Interviewer: What surface does this nanobody cover on its target, an arylsulfatase from Alphaproteobacteria?

Designer: A patch of helices and an adjoining loop, with acidic, amide and hydrophobic side chains. All the structures and outcomes here are model predictions, untested by experiment.

Interviewer: The target sequence is: MVNARIGVLSPVNLAFPAVKDAFSELWPEADPICLLDESLYTDFVNSDFTVQPNLPEEAYTRIANLFQYSKNTGVDGIIFCGSVFGALVEEGRKALDIPVLTSFEGMIEEAFSFGSRIGIVTTAEGSLSCLIDDINRYADNNLAEYTIVSEVADGAFQKALDGDIESSDAMVIESASLVTECDSLMLGQFSMGRVAQKIINIVEKPVLTAPECAVKKMKRLMEV

The starting nanobody, numbered sequentially rather than by an antibody scheme, is: QVQLVESGGGVVQTGDSLMLSCTVSGHISSNPLMGWFRQTPRKQREFVAAINAAGTKSIYGNSVKGRFTVSRDNAKNMVYLRMNSLKPEDTAVYFCAVKNLFGGPFDSPDSYIYWGQGTQVTVSS

Structure prediction before any mutation:
């Protein structure tokens, strides 16, 4: 039996460890093949983590070409780890006949399976905005009704960069504890896997992470 | 493994009413948005109606708005299309379909993953 070959495409190297860990844990039979294009962030993303509004066609073309290149290497599916590009990925994948998943779509599907009250914790305002945009498109396309409650653990990302992991995790856990009126809690950054385990032990609701949910969804798509 | 079976089609007169049913069986991971489409020979499928998972929100194609009503009974896994004030232009094969959650807009046939075989509705002048 031939193992599924999954393209893991990212504008940043930092996303790859979390996705590879998710494959190892949830789908060890698969062959994840990483492809990095750091120019996507340099060329199309502002310092506040938004896509430049005057370049959407050029960014679309670049992403669509990257998907076609990855398909031509023989992948059976693609997971794209650039959360700021959700809308462009959704548009660019229309040209392909293999599955291409956005960063957040597996997590969004799973969150709505628990109910319509959506909880979110991030360490950055830009990440929260990207996830909310993806949720809004999902809801519009499915006529779904929902509410969002969210917290940004401001400063936690910088603490982690400075090497103070314990302070960073404590700030995220405190923020997660404040998100109470929801049916599930989404962690809005790929790098939150470590803190996810700590949060699961404290909150009384499902805790969802994007890399794990993306791998679970891709596995389901390949088992058909 | 997922099957959709439409029923209730037939031959009716202009001005009549008709109700179509769609039975959904098999494993679906969650209650999906359901759509109704119709097709005449040598034409693309036309969007007729969609209803969200909860059954609380529905939307209609311009040509049927005000005349058709979509509903669902989630306990029975049934979706319905009530068609009032039928016109000869409504003559078509009617299909129910299950939307792919991330498949795009509700009014595009490409957004739907499972389709029924269709039921013929013929409206005589």
């Amino acid at each position: 039996m031939v193992n599924a070959r999954i393209g893991v495409l990212s504008p940043v190297n930092l996303a790859f460890p979390a996705v590879k860990d998710a494959f190892s844990e949830l789908w060890p039979e698969a062959d994840p093949i990483c492809l990095l294009d750091e120019s996507l962030y340099t060329d199309f993303v502002n310092s506040d983590f938004t896509v430049q509004p005057n370049l959407p066609e050029e960014a679309y073309t670049r992403i669509a070409n990257l998907f076609q290149y990855s398909k031509n290497t023989g992948v059976d599916g693609i997971i794209f780890c650039g959360s700021v590009f959700g809308a462009l990925v959704e548009e660019g994948r229309k040209a392909l006949d293999i599955p291409v998943l956005t960063s957040f779509e597996g997590m969004i599907e799973e969150a709505f399976s628990f109910g319509s009250r959506i909880g979110i914790v991030t360490t950055a305002e830009g990440s929260l905005s990207c996830l909310i945009d993806d949720i809004n498109r999902y809801a519009d396309n499915n006529l779904a009704e929902y509410t969002i409650v969210s917290e940004v653990a401001d400063g936690a990302f910088q603490k982690a960069l400075d090497g103070d992991i314990e302070s960073s995790d404590a700030m995220v856990i405190e923020s997660a504890s404040l998100v109470t009126e929801c049916d599930s809690l989404m962690l809005g950054q790929f790098s939150m896997g470590r803190v996810a385990q700590k949060i699961i032990n404290i909150v009384e609701k499902p805790v969802l992470t994007a890399p794990e949910c993306a791998v679970k969804k891709m596995k389901r798509l390949m088992e058909v | 493994q997922v099957q959709l079976v439409e029923s209730g089609g037939g031959v009716v007169q202009t001005g009549d009413s008709l109700m179509l049913s769609c039975t959904v069986s098999g494993h679906i991971s969650s209650n999906p948005l359901m759509g109704w489409f119709r097709q005449t020979p040598r034409k693309q499928r036309e969007f007729v109606a969609a209803i969200n998972a909860a059954g609380t929100k529905s939307i209609y194609g311009n040509s049927v708005k005000g005349r058709f009503t979509v509903s669902r009974d989630n306990a029975k896994n049934m979706v319905y299309l009530r068609m009032n004030s039928l016109k000869p232009e409504d003559t078509a094969v009617y299909f129910c379909a299950v939307k792919n959650l991330f498949g795009g807009p509700f009014d595009s046939p490409d957004s739907y993953i499972y389709w029924g075989q269709g039921t013929q509705v013929t409206v005589s002048s």

If K99Q/N100T were adopted in CDR3, would it be worth keeping?

Designer: No, predicted binding declines sharply. The binder's K99 hydrogen-bonds to the target's N142 and the backbone of N141, while its N100 only grazes N142. With both replaced, the model finds no reliable pose, and this candidate can't separate their effects.

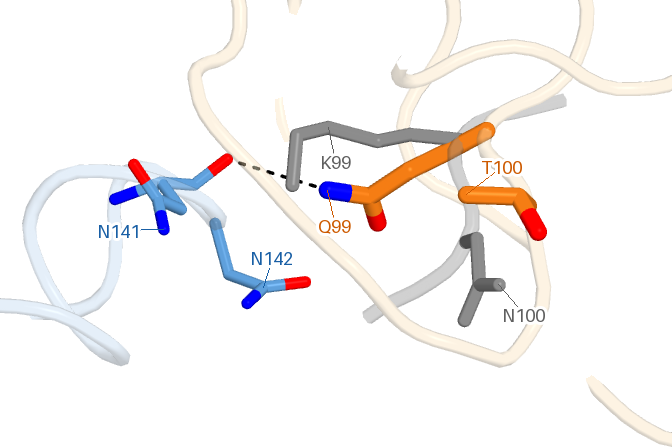
K99Q/N100T beside N141 and N142, with old side chains gray, new ones orange and target residues blue. Throughout, dashed lines are the polar contacts of just the one model drawn; only those that persist from model to model count as bonds in the text.

Interviewer: Does A54P/P105N retain, exceed or fall short of the running best's binding?

Designer: It is predicted to retain it. Position 54 in CDR2 has no lasting target contact either way, and CDR3's 105 just brushes the target's N141 as proline or asparagine. We keep the starting design.

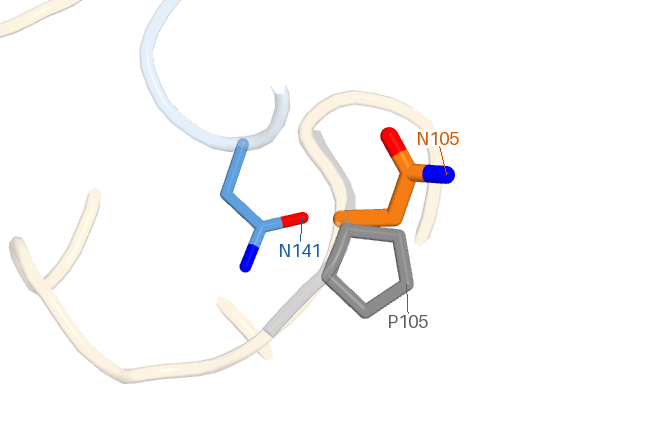
P105N near the target's N141.

Interviewer: Suppose I order F102D. Does it bind better or worse?

Designer: Better, by prediction, so it becomes the running best. In CDR3, F102 lies against the target's E105, I108, E109 and Y138, its backbone bonding to R93. D102 trades all that for a backbone hydrogen bond to N142.

Its neighbors shift too. The binder's L101 leaves E109 and moves its backbone bond from N142 to Y138, G103 gains a backbone bond to N141, and F106 moves from L143 to N141. I infer that removing the ring lets CDR3 settle more favorably against the helix.

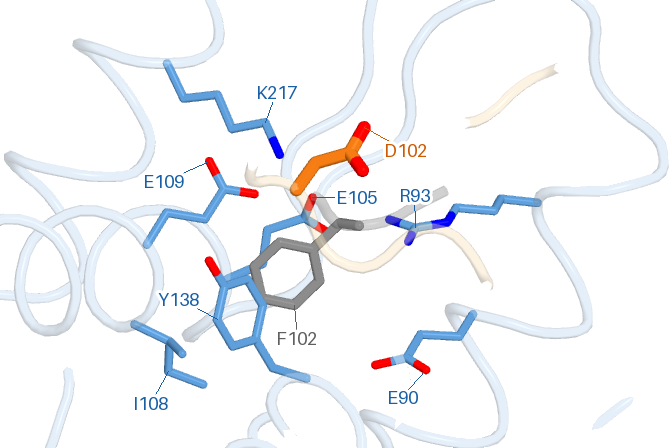
F102D with the target's E90, R93, E105, I108, E109, Y138 and K217.

Interviewer: Is P105K a stronger binder?

Designer: No, it is expected to bind about as well. Lysine rests on the target's N141, which proline only skims, and the binder's F106 regains L143. The extra contact brings no evident benefit, so proline stays.

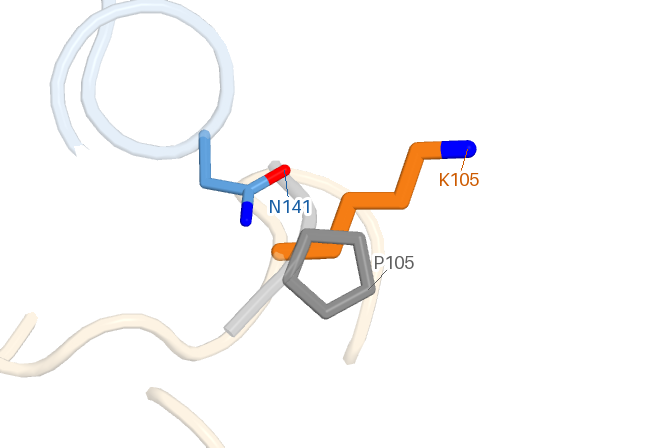
P105K beside the target's N141.

Interviewer: Would K99N help or hurt?

Designer: Hurt, and badly, in the model. K99 hydrogen-bonds to the target's N142, and with asparagine there is no dependable pose. An amide can donate hydrogen bonds too, so lysine's reach or charge probably matters.

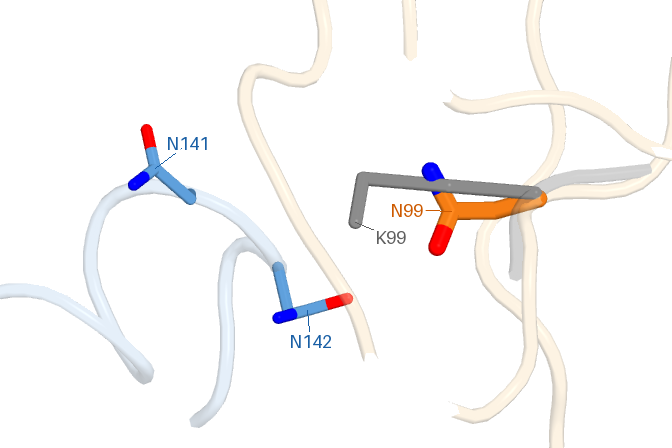
K99N laid onto the earlier design's pose, near the target's N141 and N142.

Interviewer: What happens if we go with N31L/L101A?

Designer: Predicted binding improves, and both mutations carry forward. Position 31 in CDR1 has no persistent contact before or after. In CDR3, L101's backbone bond to the target's Y138 gives way to alanine's light touches on E109, Y138 and N142. These contacts don't explain the gain, and neither mutation can claim it alone.

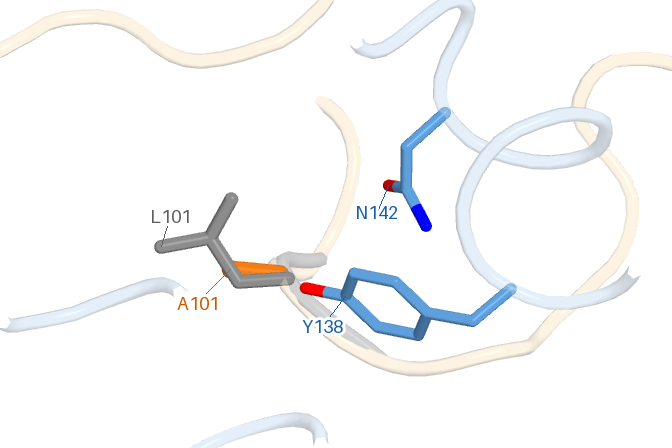
L101A beside the target's Y138 and N142.

Interviewer: Would G104I/P105H be worth adopting?

Designer: No, computed binding declines steeply. Both original CDR3 residues only graze the target's N141, yet the candidate has no convincing pose. Position 105 has tolerated other mutations, so I suspect the loop needs glycine's small size or flexibility at 104, though the pair doesn't prove it.

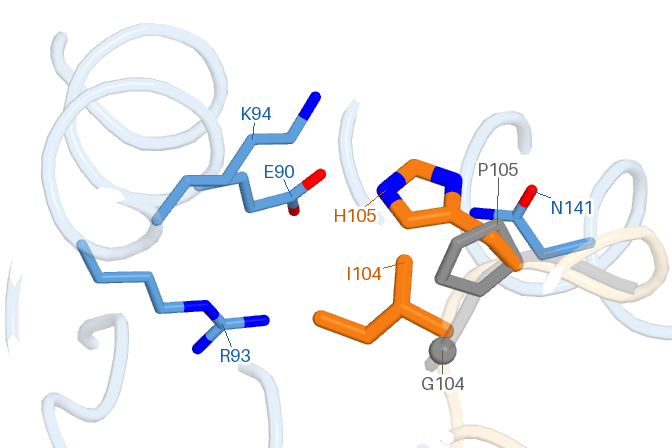
G104I/P105H laid onto the earlier design's pose, with the target's E90, R93, K94 and N141.

Interviewer: How does K99L measure up to the running best?

Designer: It falls far short in the prediction. Leucine cannot make lysine's side-chain hydrogen bond to the target's N142, and no trustworthy pose emerges. Like glutamine and asparagine, it is shorter and uncharged, which again suggests a need for a long, positive side chain.

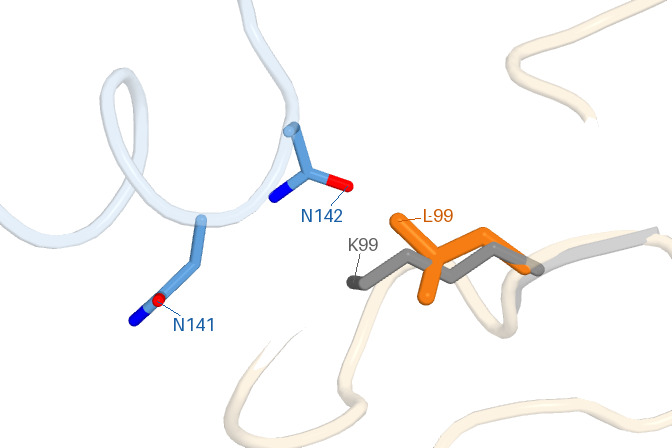
K99L laid onto the earlier design's pose, near the target's N141 and N142.

Interviewer: Would ordering A101W get me a better or worse binder?

Designer: Worse; modelled binding drops. Alanine's glancing contacts with the target's E109, Y138 and N142 give way to a backbone bond to Y138. That bond needs no large ring, so tryptophan may add bulk without useful packing. Alanine stays.

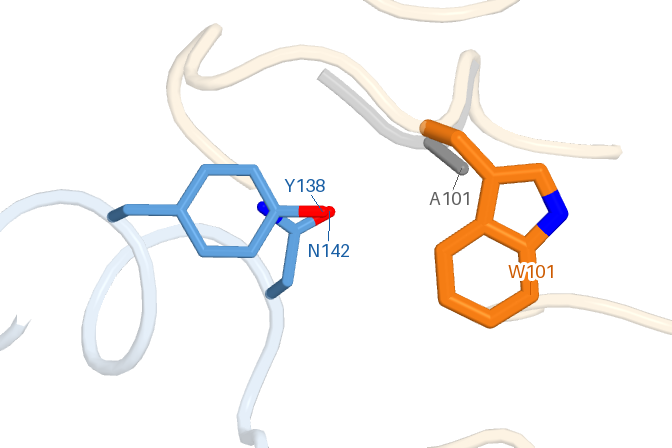
A101W beside the target's Y138 and N142.

Interviewer: Does L33F/A50I bind more strongly?

Designer: No, it is predicted to be much weaker. L33 in CDR1 sits against the target's N142 and L143, and A50 in CDR2 brushes L143. Enlarging both leaves no credible pose, perhaps by crowding the space around L143, though either mutation could be responsible.

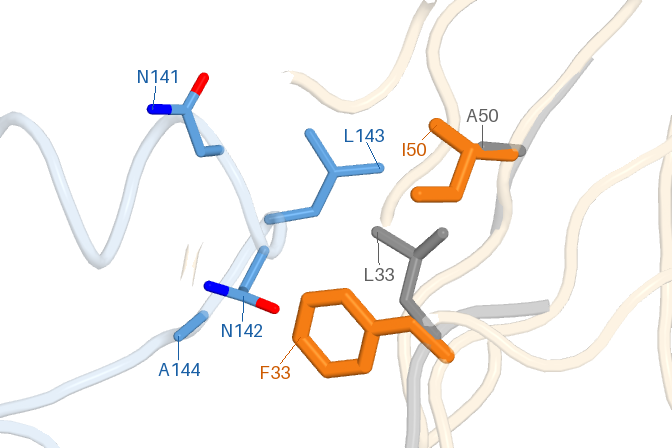
L33F/A50I laid onto the earlier design's pose, with the target's N141, N142, L143 and A144.

Interviewer: Does S58K help or hurt the interaction?

Designer: Neither, really, according to the model. This CDR2 serine skims the target's L143, and lysine finds no stable partner. Little is lost or gained, so the running best stands.

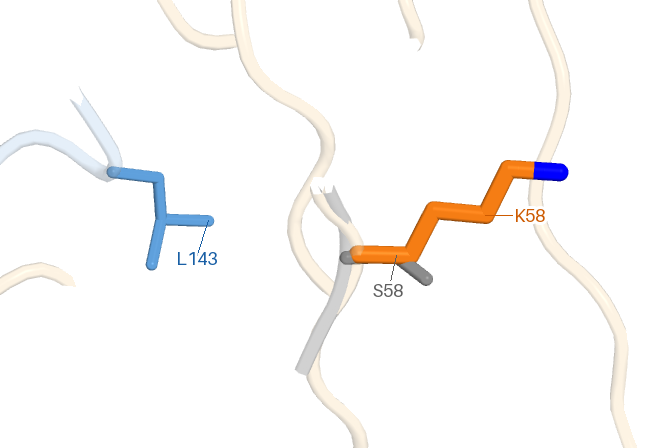
S58K near the target's L143.

Interviewer: And if we go with F106M?

Designer: Predicted binding gets weaker. CDR3's F106 rests on the target's N141, whereas methionine contacts L143 instead. A flat ring may cover that amide better than a flexible chain does.

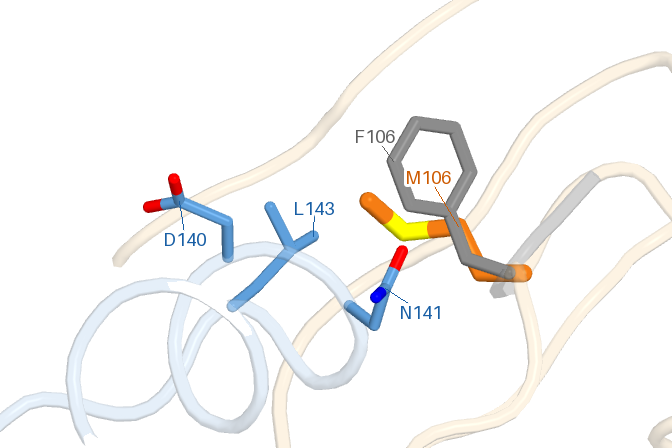
F106M with the target's D140, N141 and L143.

Interviewer: Is G104Y/F106Y a pair to keep?

Designer: No, expected binding declines greatly. Position 104 still grazes the target's N141 and 106 still lies against it, so the contacts don't account for the loss. Both candidates replacing G104 fare badly, but each carries another mutation.

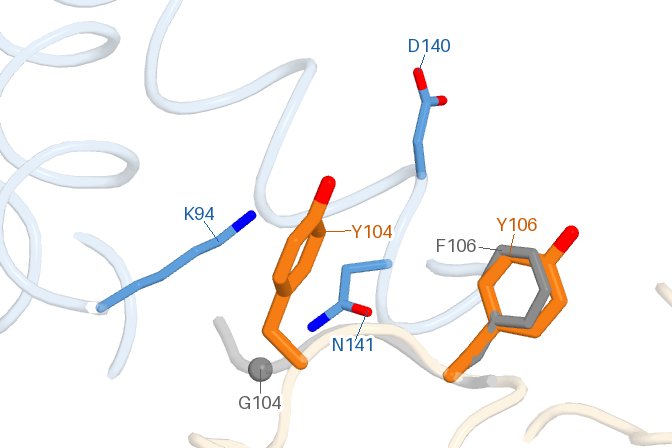
G104Y/F106Y with the target's K94, D140 and N141.

Interviewer: Does P32N/S58K match, exceed or trail the running best?

Designer: It exceeds it in the prediction, and both mutations are kept. CDR1's position 32 makes no sustained contact either way, and 58 only brushes the target's L143. Elsewhere, the binder's L31 now packs against the target's F112 and S113, and its K57 bonds to the backbone of A144.

Since S58K alone changes little, P32N is the likelier cause, alone or in combination. Removing the rigid proline may free CDR1 to bring its leucine to that aromatic ring.

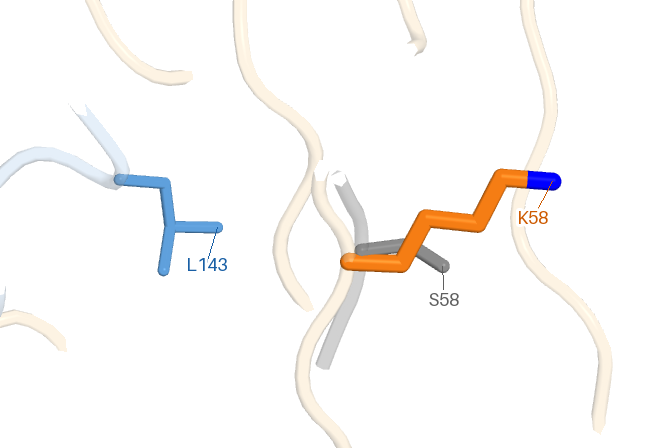
S58K beside the target's L143.

Interviewer: If I order G103P, is it better or worse?

Designer: Worse; computed binding drops. Proline keeps this CDR3 position's backbone bond to the target's N141 and adds packing against E105 and Y138. Those contacts don't explain the decline, but proline may restrict a turn that glycine makes easily.

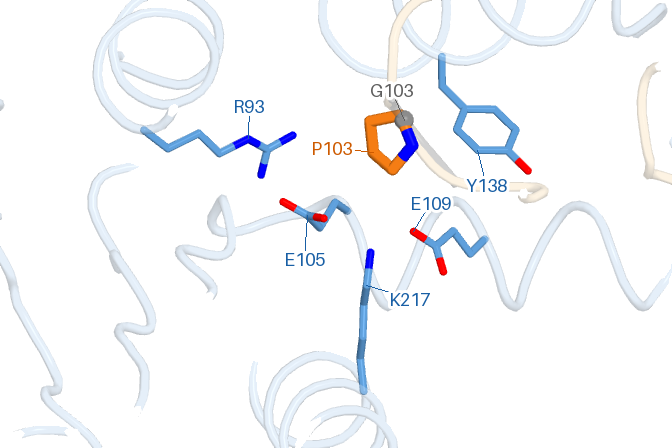
G103P with the target's R93, E105, E109, Y138 and K217.

Interviewer: Which design is best overall?

Designer: The one carrying N31L/P32N/S58K/L101A/F102D. It is predicted to bind far better than the start, with a confidently modelled interface.

Its sequence is: QVQLVESGGGVVQTGDSLMLSCTVSGHISSLNLMGWFRQTPRKQREFVAAINAAGTKKIYGNSVKGRFTVSRDNAKNMVYLRMNSLKPEDTAVYFCAVKNADGGPFDSPDSYIYWGQGTQVTVSS

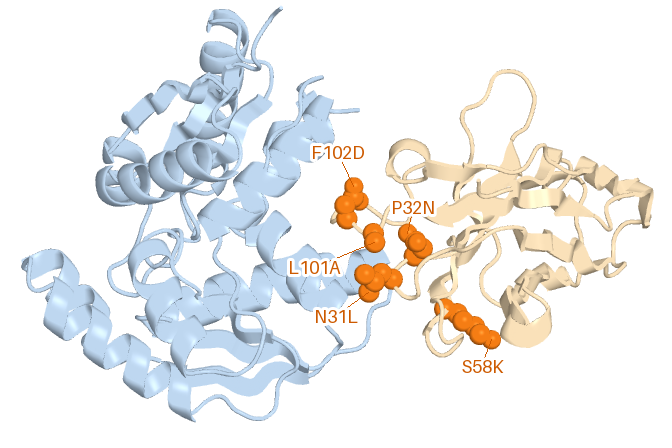
The final complex, target pale blue and binder pale orange, with side chains that differ from the start as orange spheres.

Interviewer: So what does this target want from a binder?

Designer: The predictions favor a CDR3 that meets the helix through its backbone, with the binder's A101, D102 and G103 bonding to the target's Y138, N142 and N141, respectively. They favor lysine at 99 to reach N142, and phenylalanine at 106 over N141.

The target's L143 is surrounded by the binder's L33, K57, I59 and N52, which also bonds to its backbone. The binder's T56 and K57 add hydrogen bonds to E145 and A144. Hydrophobic L31 covers the target's F112 and S113, apparently helped by asparagine at 32.

On the binder, the predictions argue against shorter, uncharged residues at 99, large rings at 101 or 102, proline at 103, methionine at 106, and enlarging 33 and 50 together. More tentatively, they favor leaving 104 as glycine.